Designing an antibody against an Aeromicrobium DUF4439 domain-containing protein

Target sequence: MTSTETLQDWLALEHEAVWLYPVIGARYGALAERARRSYDDHGTVRDGLLTRLHQLKVEPVPPALSYDVGRVRTKGRAVAAARQLERDIAAVCLTLVGDSTDELRTYATRGLRRAALAELAWDGRPDAFPGLP

Starting Fv, with heavy (HC) and light (LC) chains each numbered sequentially: VH: DVQLQESGPSLVKPSQTLSLTCSVTGDSISSDYWSWIRKFPGNRLEYMGYVFSEELPFYNPSLKSRISITRDTSKNQYYLDLNSVTTEDTATYYCANHQLTYWGQGTLVTVSA VL: DIVLTQSPATLSVTPGNSVSLSCRASQSIENDLHWYQQKSHESPRLLIKAASTRVSGIPSRFSGSGSGTDFTLSINSVETEDFGMYFCQQNYVVPYTFGGGTKLEIK

A model of the two together, with the target as the first chain:
């Protein structure tokens, strides 16, 4: 898998995050502030990935036409969905760290750290090696 | 400081549409949720719904077929439209942020023939 | 919808005494319960958020407690400015709902 393919996988997850967090905050008022912060953070990451892909002259993957709302039918499921999405992002970032060097590796390492902290903010336990099975 | 201000008619006839505007100053409405609440005679409060974007409104099921909440980010305003009103819709209407920490002053709307 | 039942409907108190207001939810709402004061001709004022966290600027005589289904707002040494309506509100899940209110009145 190339670094470009991994960047596209990361962008796809960021599109999902930009959908997920507003839905969580809208349904569960106690989660709204946390969800808005996650929404803002992932929006920034998505925009950065779009810029990188455009500079590489690669067509960025678009958001999905729809996402499964069943994952947010209860407050508990919504929290679990947020945690799992952050774990998936951490896994993609870890793959990119392994497949890259120099500035891209630094960028991926920052993404991995951000996803690990976000997982903790959503009541997940920190892992020593985030994103590993 | 965030400030919210309701505006619109104080008297609406039955079967018409009640339309209110909330003007927000001190913050941008573009990345937050914005709510409408009403208080009936007798001190009963009802959460009506919110808007975040054109794709993410919520409407209280009791009002779902009659209510629309929209926004205009260029004016920093959001709106309530309540169709087919009856005298039972007579209430003081409030706009507020999603956490209900900042409220407008409220506007009394009377529905009467 | 989650029903919030407030009691008593009216609470008469002499200034200087302490009172407790009750709010009971029809299902667990964890600590997602908030307390508001509303005086005549004013908008609701948030006092306590998340069951027990006093909002900045709210006097220390106000406190909140409880979790799950049973919640209490306590006012130690009631002052004349405290008279008015008190509402609980849940934001555990949409639609958000309010309790029916407790009127705090003198005597």
């Amino acid at each position: 898998m190339t670094s470009t393919e991994t960047l596209q996988d990361w962008l796809a997850l960021e599109h999902e995050a930009v959908w997920l967090y507003p839905v969580i905050g809208a349904r569960y008022g106690a989660l709204a502030e946390r969800a808005r912060r996650s929404y803002d953070d992932h929006g920034t990451v998505r925009d950065g990935l779009l810029t990188r892909l455009h500079q590489l002259k690669v067509e960025p993957v678009p958001p999905a036409l729809s996402y499964d709302v069943g994952r947010v039918r209860t407050k508990g499921r919504a929290v679990a969905a947020a945690r799992q999405l952050e774990r998936d992002i951490a896994a993609v970032c870890l793959t990119l760290v392994g497949d890259s060097t120099d500035e891209l590796r630094t960028y991926a390492t920052r993404g991995l750290r951000r996803a690990a902290l976000a997982e903790l903010a959503w009541d997940g336990r920190p892992d020593a090696f985030p994103g590993l099975p | 400081d965030v400030q919210l201000q309701e505006s619109g008619p104080s008297l609406v006839k039955p079967s018409q549409t009640l339309s209110l505007t909330c003007s927000v100053t001190g913050d941008s409405i573009s990345s937050d949720y914005w709510s409408w609440i009403r208080k009936f005679p007798g001190n009963r409060l009802e959460y009506m719904g919110y808007v975040f974007s054109e794709e993410l409104p919520f409407y209280n099921p009791s009002l779902k077929s009659r209510i629309s909440i929209t926004r205009d980010t260029s004016k920093n305003q959001y709106y309530l439209d309540l169709n087919s009103v009856t005298t039972e819709d007579t209430a003081t209407y409030y706009c507020a942020n999603h956490q209900l920490t900042y409220w407008g002053q409220g506007t009394l709307v009377t529905v009467s023939a | 919808d989650i029903v919030l039942t407030q009691s008593p409907a009216t609470l008469s108190v002499t200034p200087g005494n302490s009172v407790s207001l009750s709010c009971r939810a029809s299902q667990s709402i964890e600590n997602d319960l908030h307390w508001y004061q509303q005086k005549s001709h004013e908008s609701p004022r948030l006092l306590i958020k998340a069951a027990s966290t006093r909002v900045s600027g709210i006097p220390s005589r106000f406190s909140g407690s409880g979790s799950g289904t049973d919640f209490t707002l306590s006012i130690n040494s009631v002052e004349t400015e405290d008279f008015g309506m008190y509402f609980c509100q849940q934001n555990y899940v949409v639609p958000y709902t309010f309790g029916g209110g407790t009127k705090l009145e003198i005597k």

All structures and binding outcomes here are computational estimates, and none has been measured.

Problem: In the first trial, how is binding affected by mutating HC tyrosine 50 to valine, in CDR-H2?

Solution: Positively, by prediction, so this becomes the baseline. The tyrosine lies against target Ala26 and hydrogen bonds to its backbone, while valine only grazes it. Lost contact doesn't explain a gain, though the ring may have been crowding the helix.

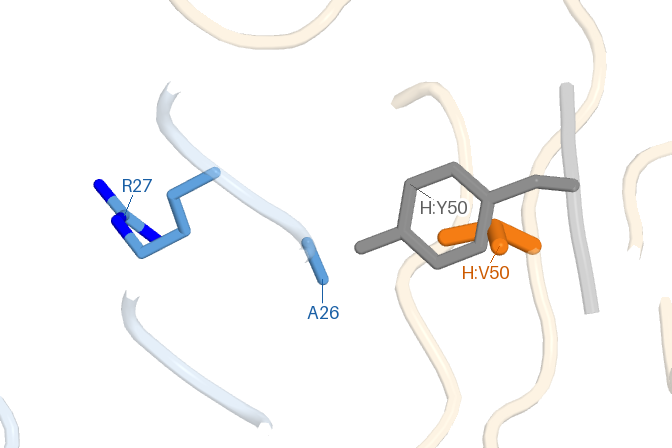
HC tyrosine 50 to valine near target Ala26 and Arg27, with the old side chain gray, the new one orange and the target's residues blue. Here and below, any dashes link polar atoms that lie close in one sampled model; the text follows the consensus of the predictions, so the two can differ.

Problem: Is the variant with LC asparagine 91 to glycine, in CDR-L3, predicted to bind worse than the baseline?

Solution: Yes, far worse. The backbone hydrogen bond to target Gly29 survives, but the packing against that residue goes. Glycine may also loosen the loop.

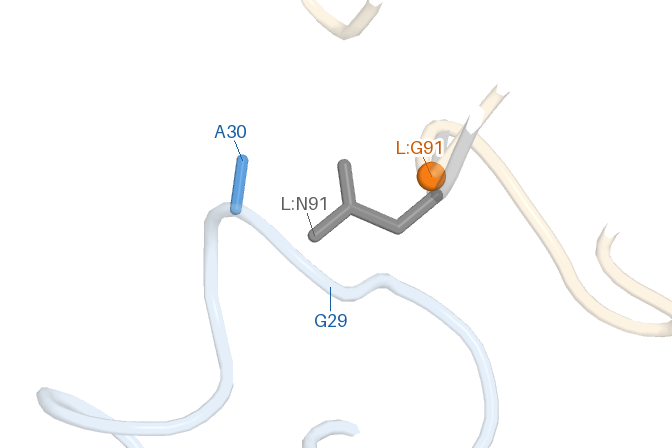
LC asparagine 91 to glycine near target Gly29 and Ala30.

Problem: Which is predicted to bind more tightly, the baseline or a variant with LC aspartate 32 to tyrosine, in CDR-L1?

Solution: The baseline, by a wide margin. A salt bridge with target Lys75 gives way to contact with target Ala30, apparently a poor substitute for paired charges.

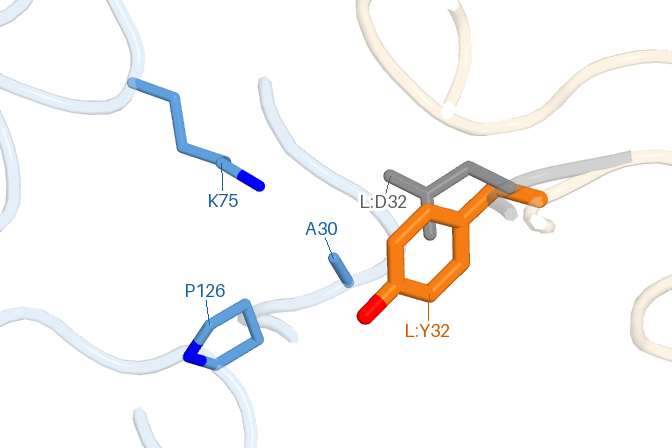
LC aspartate 32 to tyrosine near target Ala30, Lys75 and Pro126.

Problem: Could you say whether HC tyrosine 33 to phenylalanine, in CDR-H1, favors binding?

Solution: Yes, it is predicted to, and it joins the baseline. The ring still covers target Pro22, Gly25 and Ala26, but gives up its hydrogen bond to the Pro22 backbone. HC Phe52 also gains contact with target Arg36. This small-residue patch seems to prefer a nonpolar ring.

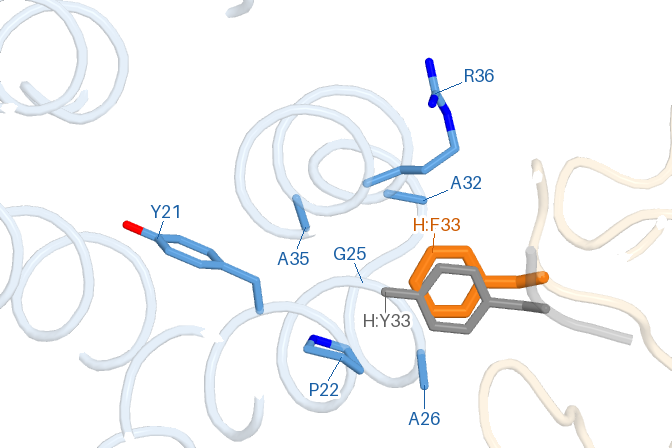
HC tyrosine 33 to phenylalanine near target Pro22, Gly25 and Ala26.

Problem: Assume we mutate HC phenylalanine 52 to glutamine, in CDR-H2. Is binding predicted to drop?

Solution: Yes, sharply. Phenylalanine rests against target Pro22, Arg36 and Tyr39, whereas glutamine just brushes Pro22. A flexible amide probably cannot replace that broad, flat surface.

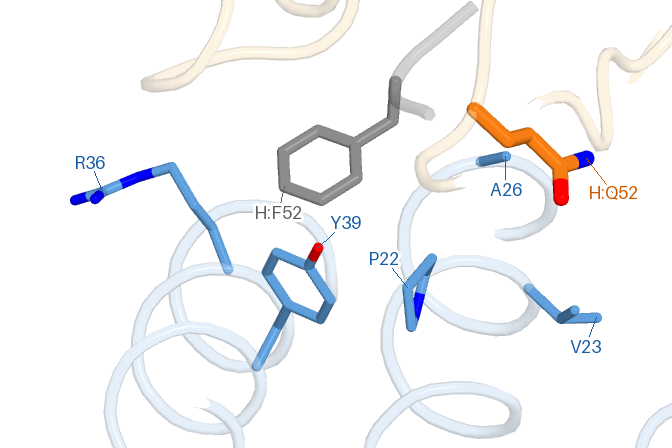
HC phenylalanine 52 to glutamine near target Pro22, Arg36 and Tyr39.

Problem: How is binding affected by HC phenylalanine 33 to valine together with HC glutamine 99 to asparagine, in CDR-H3?

Solution: Negatively, in the prediction. HC Val33 leaves target Pro22, Gly25 and Ala26 and only skims Arg36, while HC Asn99 loses a faint contact with target Glu33. The missing ring is the likelier cause, but this trial cannot separate the mutations.

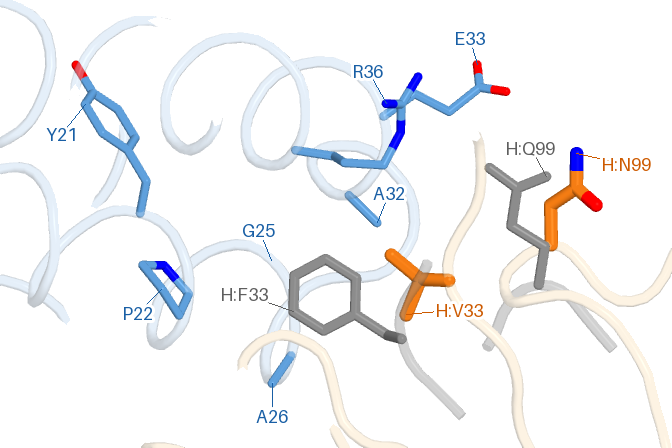
HC phenylalanine 33 to valine and glutamine 99 to asparagine near target Pro22, Ala26, Glu33 and Arg36.

Problem: Is the variant with LC valine 94 to isoleucine, in CDR-L3, expected to bind worse than the baseline?

Solution: No, it looks equivalent, so valine stays. Both lie against target Arg27 and share a backbone hydrogen bond with it. HC Phe58 gains contact with target Val23, Ala26 and Arg27, and HC Leu56 leaves target Trp19, with no evident net effect.

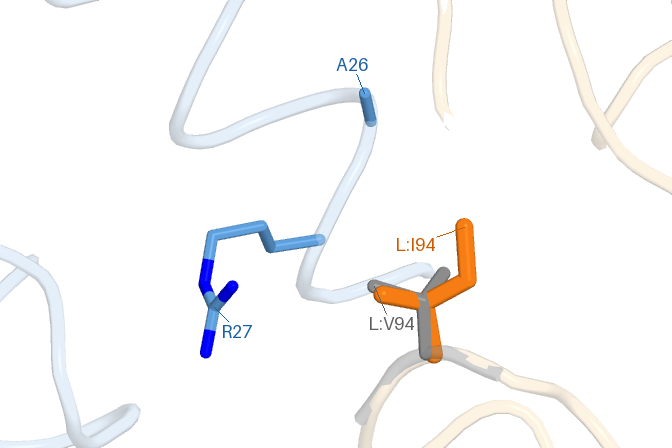
LC valine 94 to isoleucine near target Ala26 and Arg27.

Problem: Compare the baseline with a variant carrying LC valine 93 to aspartate and LC valine 94 to lysine. Which is predicted to bind more tightly?

Solution: The baseline, by far. LC Asp93 loses most of valine's contact with target Tyr28. LC Lys94 loses the backbone hydrogen bond and puts a positive charge beside target Arg27. Either could be responsible.

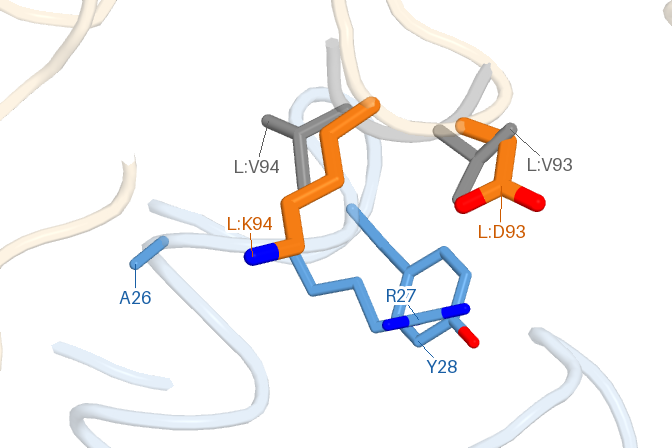
LC valine 93 to aspartate and valine 94 to lysine near target Arg27 and Tyr28.

Problem: Is it favorable to combine HC aspartate 32 to asparagine, in CDR-H1, with HC proline 57 to arginine, in CDR-H2?

Solution: Yes, by prediction, and both enter the baseline. HC Asn32 settles against target Arg36, which aspartate only grazed, although HC Ser31 and Phe52 lose their contacts with that arginine. HC position 57 has no stable target contact before or after. The contacts don't clearly explain the gain, and neither mutation can take sole credit.

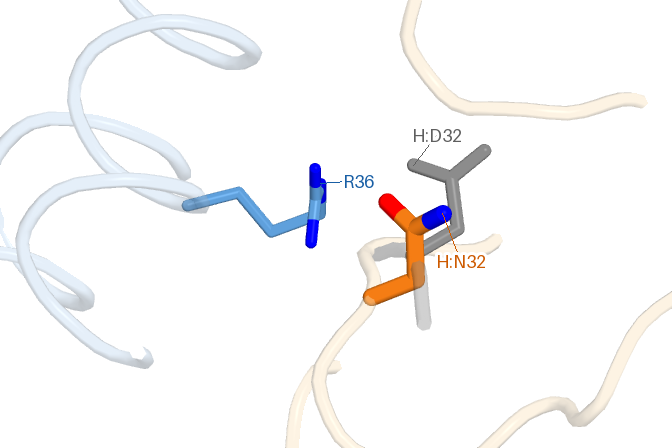
HC aspartate 32 to asparagine near target Arg36.

Problem: Suppose we revert HC phenylalanine 33 to tyrosine. Is binding predicted to drop?

Solution: Yes. The hydrogen bond to the target's Pro22 backbone returns, but HC His98 loses its own to target Ala26. Again, the hydroxyl seems to cost more than it gives, perhaps because burying it means shedding water.

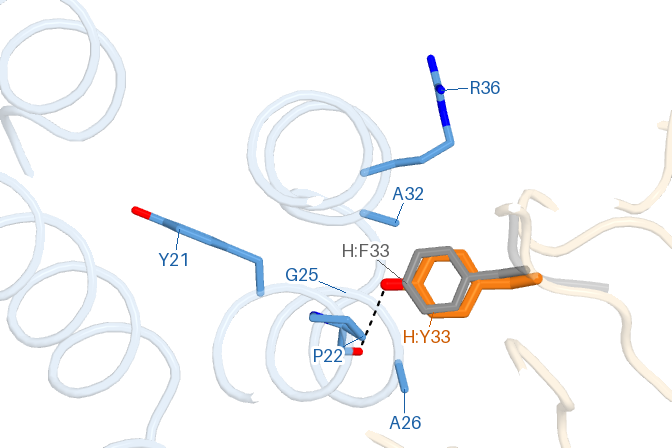
HC phenylalanine 33 to tyrosine near target Pro22, Gly25 and Ala26.

Problem: How is binding affected by HC phenylalanine 33 to alanine plus LC tyrosine 96 to phenylalanine, in CDR-L3?

Solution: Very negatively, the model suggests. HC Ala33 no longer reaches the target, and HC Phe52 trades target Tyr39 for Gly25 and Ala26. LC Phe96 keeps the contact with target Gly29, so suspicion falls on the alanine, though it isn't tested alone.

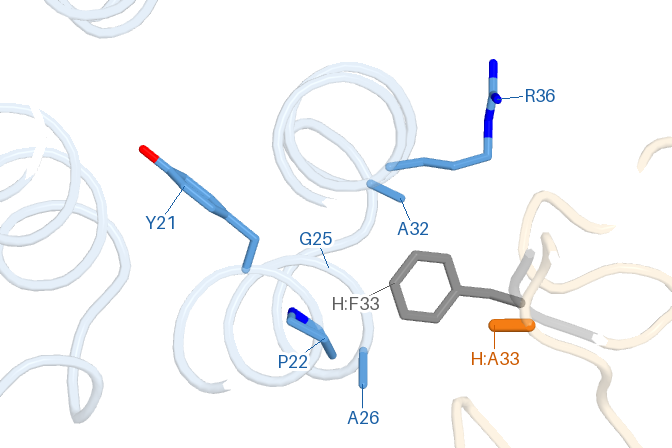
HC phenylalanine 33 to alanine near target Pro22, Gly25 and Ala26.

Problem: Is the variant with LC valine 94 to tyrosine predicted to bind worse than the baseline?

Solution: Yes. Its contacts with target Arg27 persist, but the neighbors shift. HC His98 loses its hydrogen bond to target Ala26, and LC Tyr96 swaps packing against target Gly29 for hydrogen bonds to the target backbone. The ring may be too bulky where isoleucine fits.

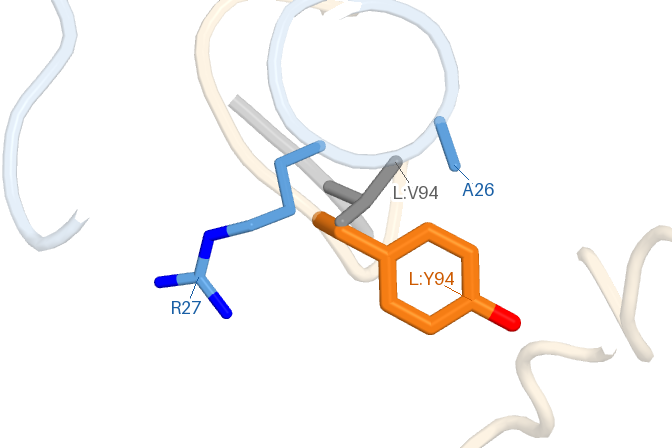
LC valine 94 to tyrosine near target Ala26 and Arg27.

Problem: Which is expected to bind more tightly, the baseline or a variant with HC phenylalanine 52 to isoleucine?

Solution: The baseline, by a long way. Isoleucine keeps target Pro22 and picks up Ala26, but loses Tyr39. HC Phe33 also leaves Ala26, and HC Asn32 leaves target Arg36. Being hydrophobic is apparently not enough without the ring's shape and reach.

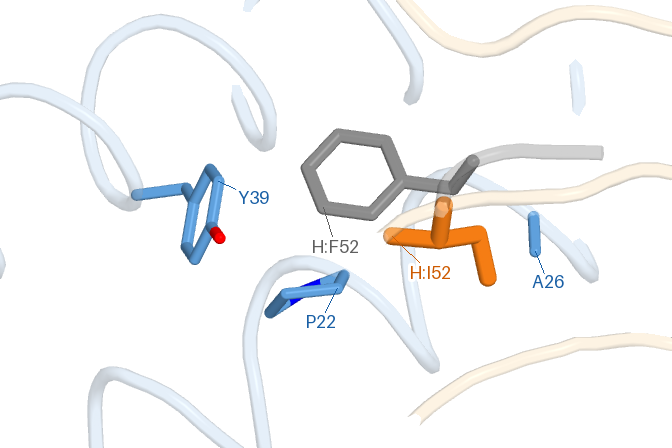
HC phenylalanine 52 to isoleucine near target Pro22, Ala26 and Tyr39.

Problem: Could you say whether HC phenylalanine 33 to tyrosine with LC tyrosine 96 to leucine favors binding?

Solution: No, the pair is predicted to be highly unfavorable. HC Tyr33 hydrogen bonds to the backbone of target Tyr21 and Pro22, while LC Leu96 loses touch with target Gly29. HC Tyr33 alone costs less, suggesting that losing the LC ring adds to the damage.

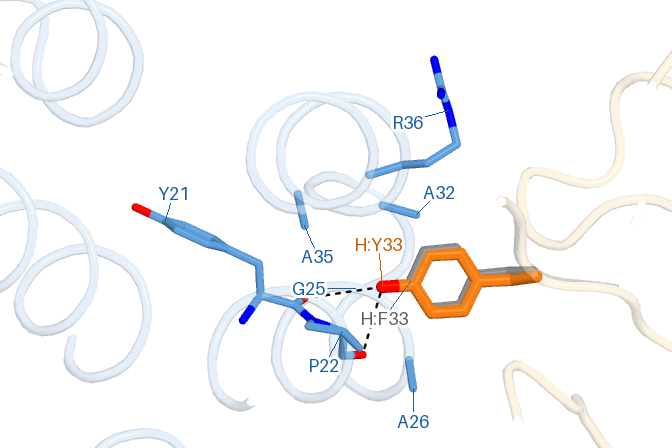
HC phenylalanine 33 to tyrosine near target Tyr21, Pro22, Gly25 and Ala26.

Problem: Assume we introduce HC glutamine 99 to glycine. Is binding predicted to drop?

Solution: No, it should stay about level, and the baseline keeps glutamine. That side chain only skims target Gly29, Ala32 and Glu33, and glycine loses even this, so the position seems to contribute little.

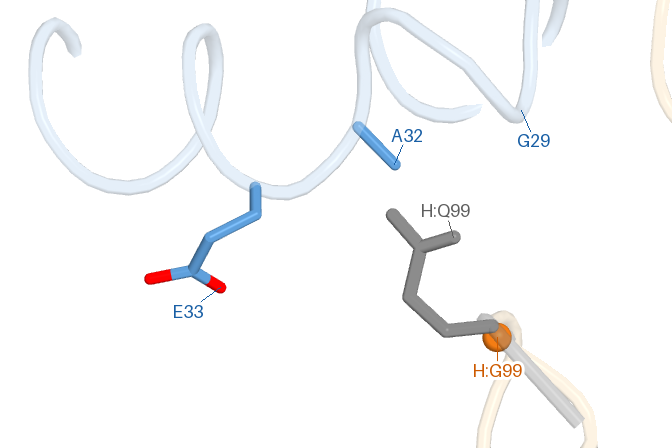
HC glutamine 99 to glycine near target Gly29, Ala32 and Glu33.

Problem: How is binding affected by LC tyrosine 92 to aspartate, in CDR-L3?

Solution: Negatively, as modelled. Packing against target Lys75 becomes a salt bridge. LC Glu30 and Asp32 already pair with that lysine, so another acid may add less than the ring did.

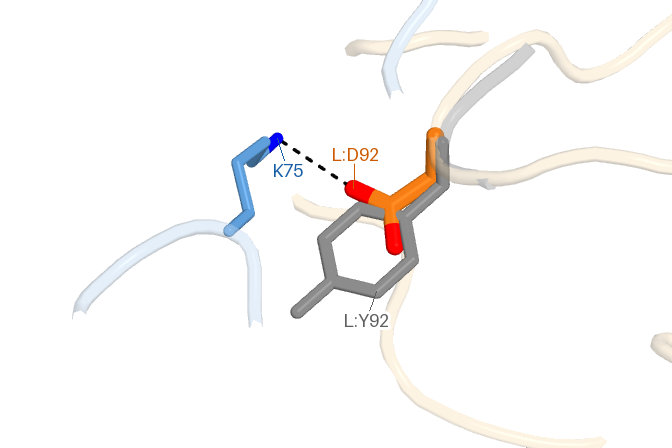
LC tyrosine 92 to aspartate near target Lys75.

Problem: Is the variant with HC phenylalanine 52 to lysine predicted to bind worse than the baseline?

Solution: Yes, much worse. Lysine loses target Pro22 and hardly reaches Tyr39, while HC Asn32 and Leu56 lose target Arg36 and Val23, respectively. Like glutamine and isoleucine, it seems unable to stand in for the aromatic ring.

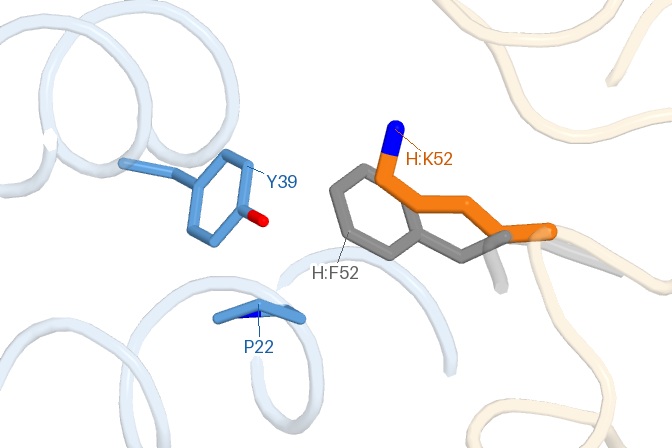
HC phenylalanine 52 to lysine near target Pro22 and Tyr39.

The best design carries HC Asn32, Phe33, Val50 and Arg57 with the original LC. It is predicted to bind far better than the start, and its interface is modelled with confidence.

Final sequence: VH: DVQLQESGPSLVKPSQTLSLTCSVTGDSISSNFWSWIRKFPGNRLEYMGVVFSEELRFYNPSLKSRISITRDTSKNQYYLDLNSVTTEDTATYYCANHQLTYWGQGTLVTVSA VL: DIVLTQSPATLSVTPGNSVSLSCRASQSIENDLHWYQQKSHESPRLLIKAASTRVSGIPSRFSGSGSGTDFTLSINSVETEDFGMYFCQQNYVVPYTFGGGTKLEIK

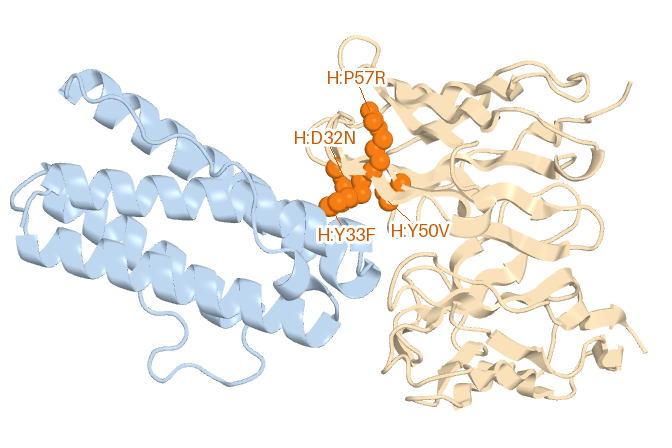
The final complex, with the target pale blue, the binder pale orange and the mutated side chains as orange spheres.

The predictions favor aromatic cover for the target helix around Pro22: HC Phe33 over Pro22, Gly25 and Ala26, and HC Phe52 between Pro22 and Tyr39. Nearby, they prefer valine to tyrosine at HC 50, and HC Asn32 and Arg57 help as a pair.

Along target Arg27 to Gly29, they favor backbone hydrogen bonds from LC Asn91 and Val94, compact nonpolar side chains at LC 93 and 94, and probably a ring at LC 96. Target Lys75 is best met by an acid at LC 32 and a ring at LC 92.

They argue against replacing the HC phenylalanines, putting glycine at LC 91, or adding bulk or paired charges at the LC valines. They also discourage chasing polar contacts for their own sake, since a hydroxyl at HC 33 and a salt bridge from LC 92 each lower predicted binding.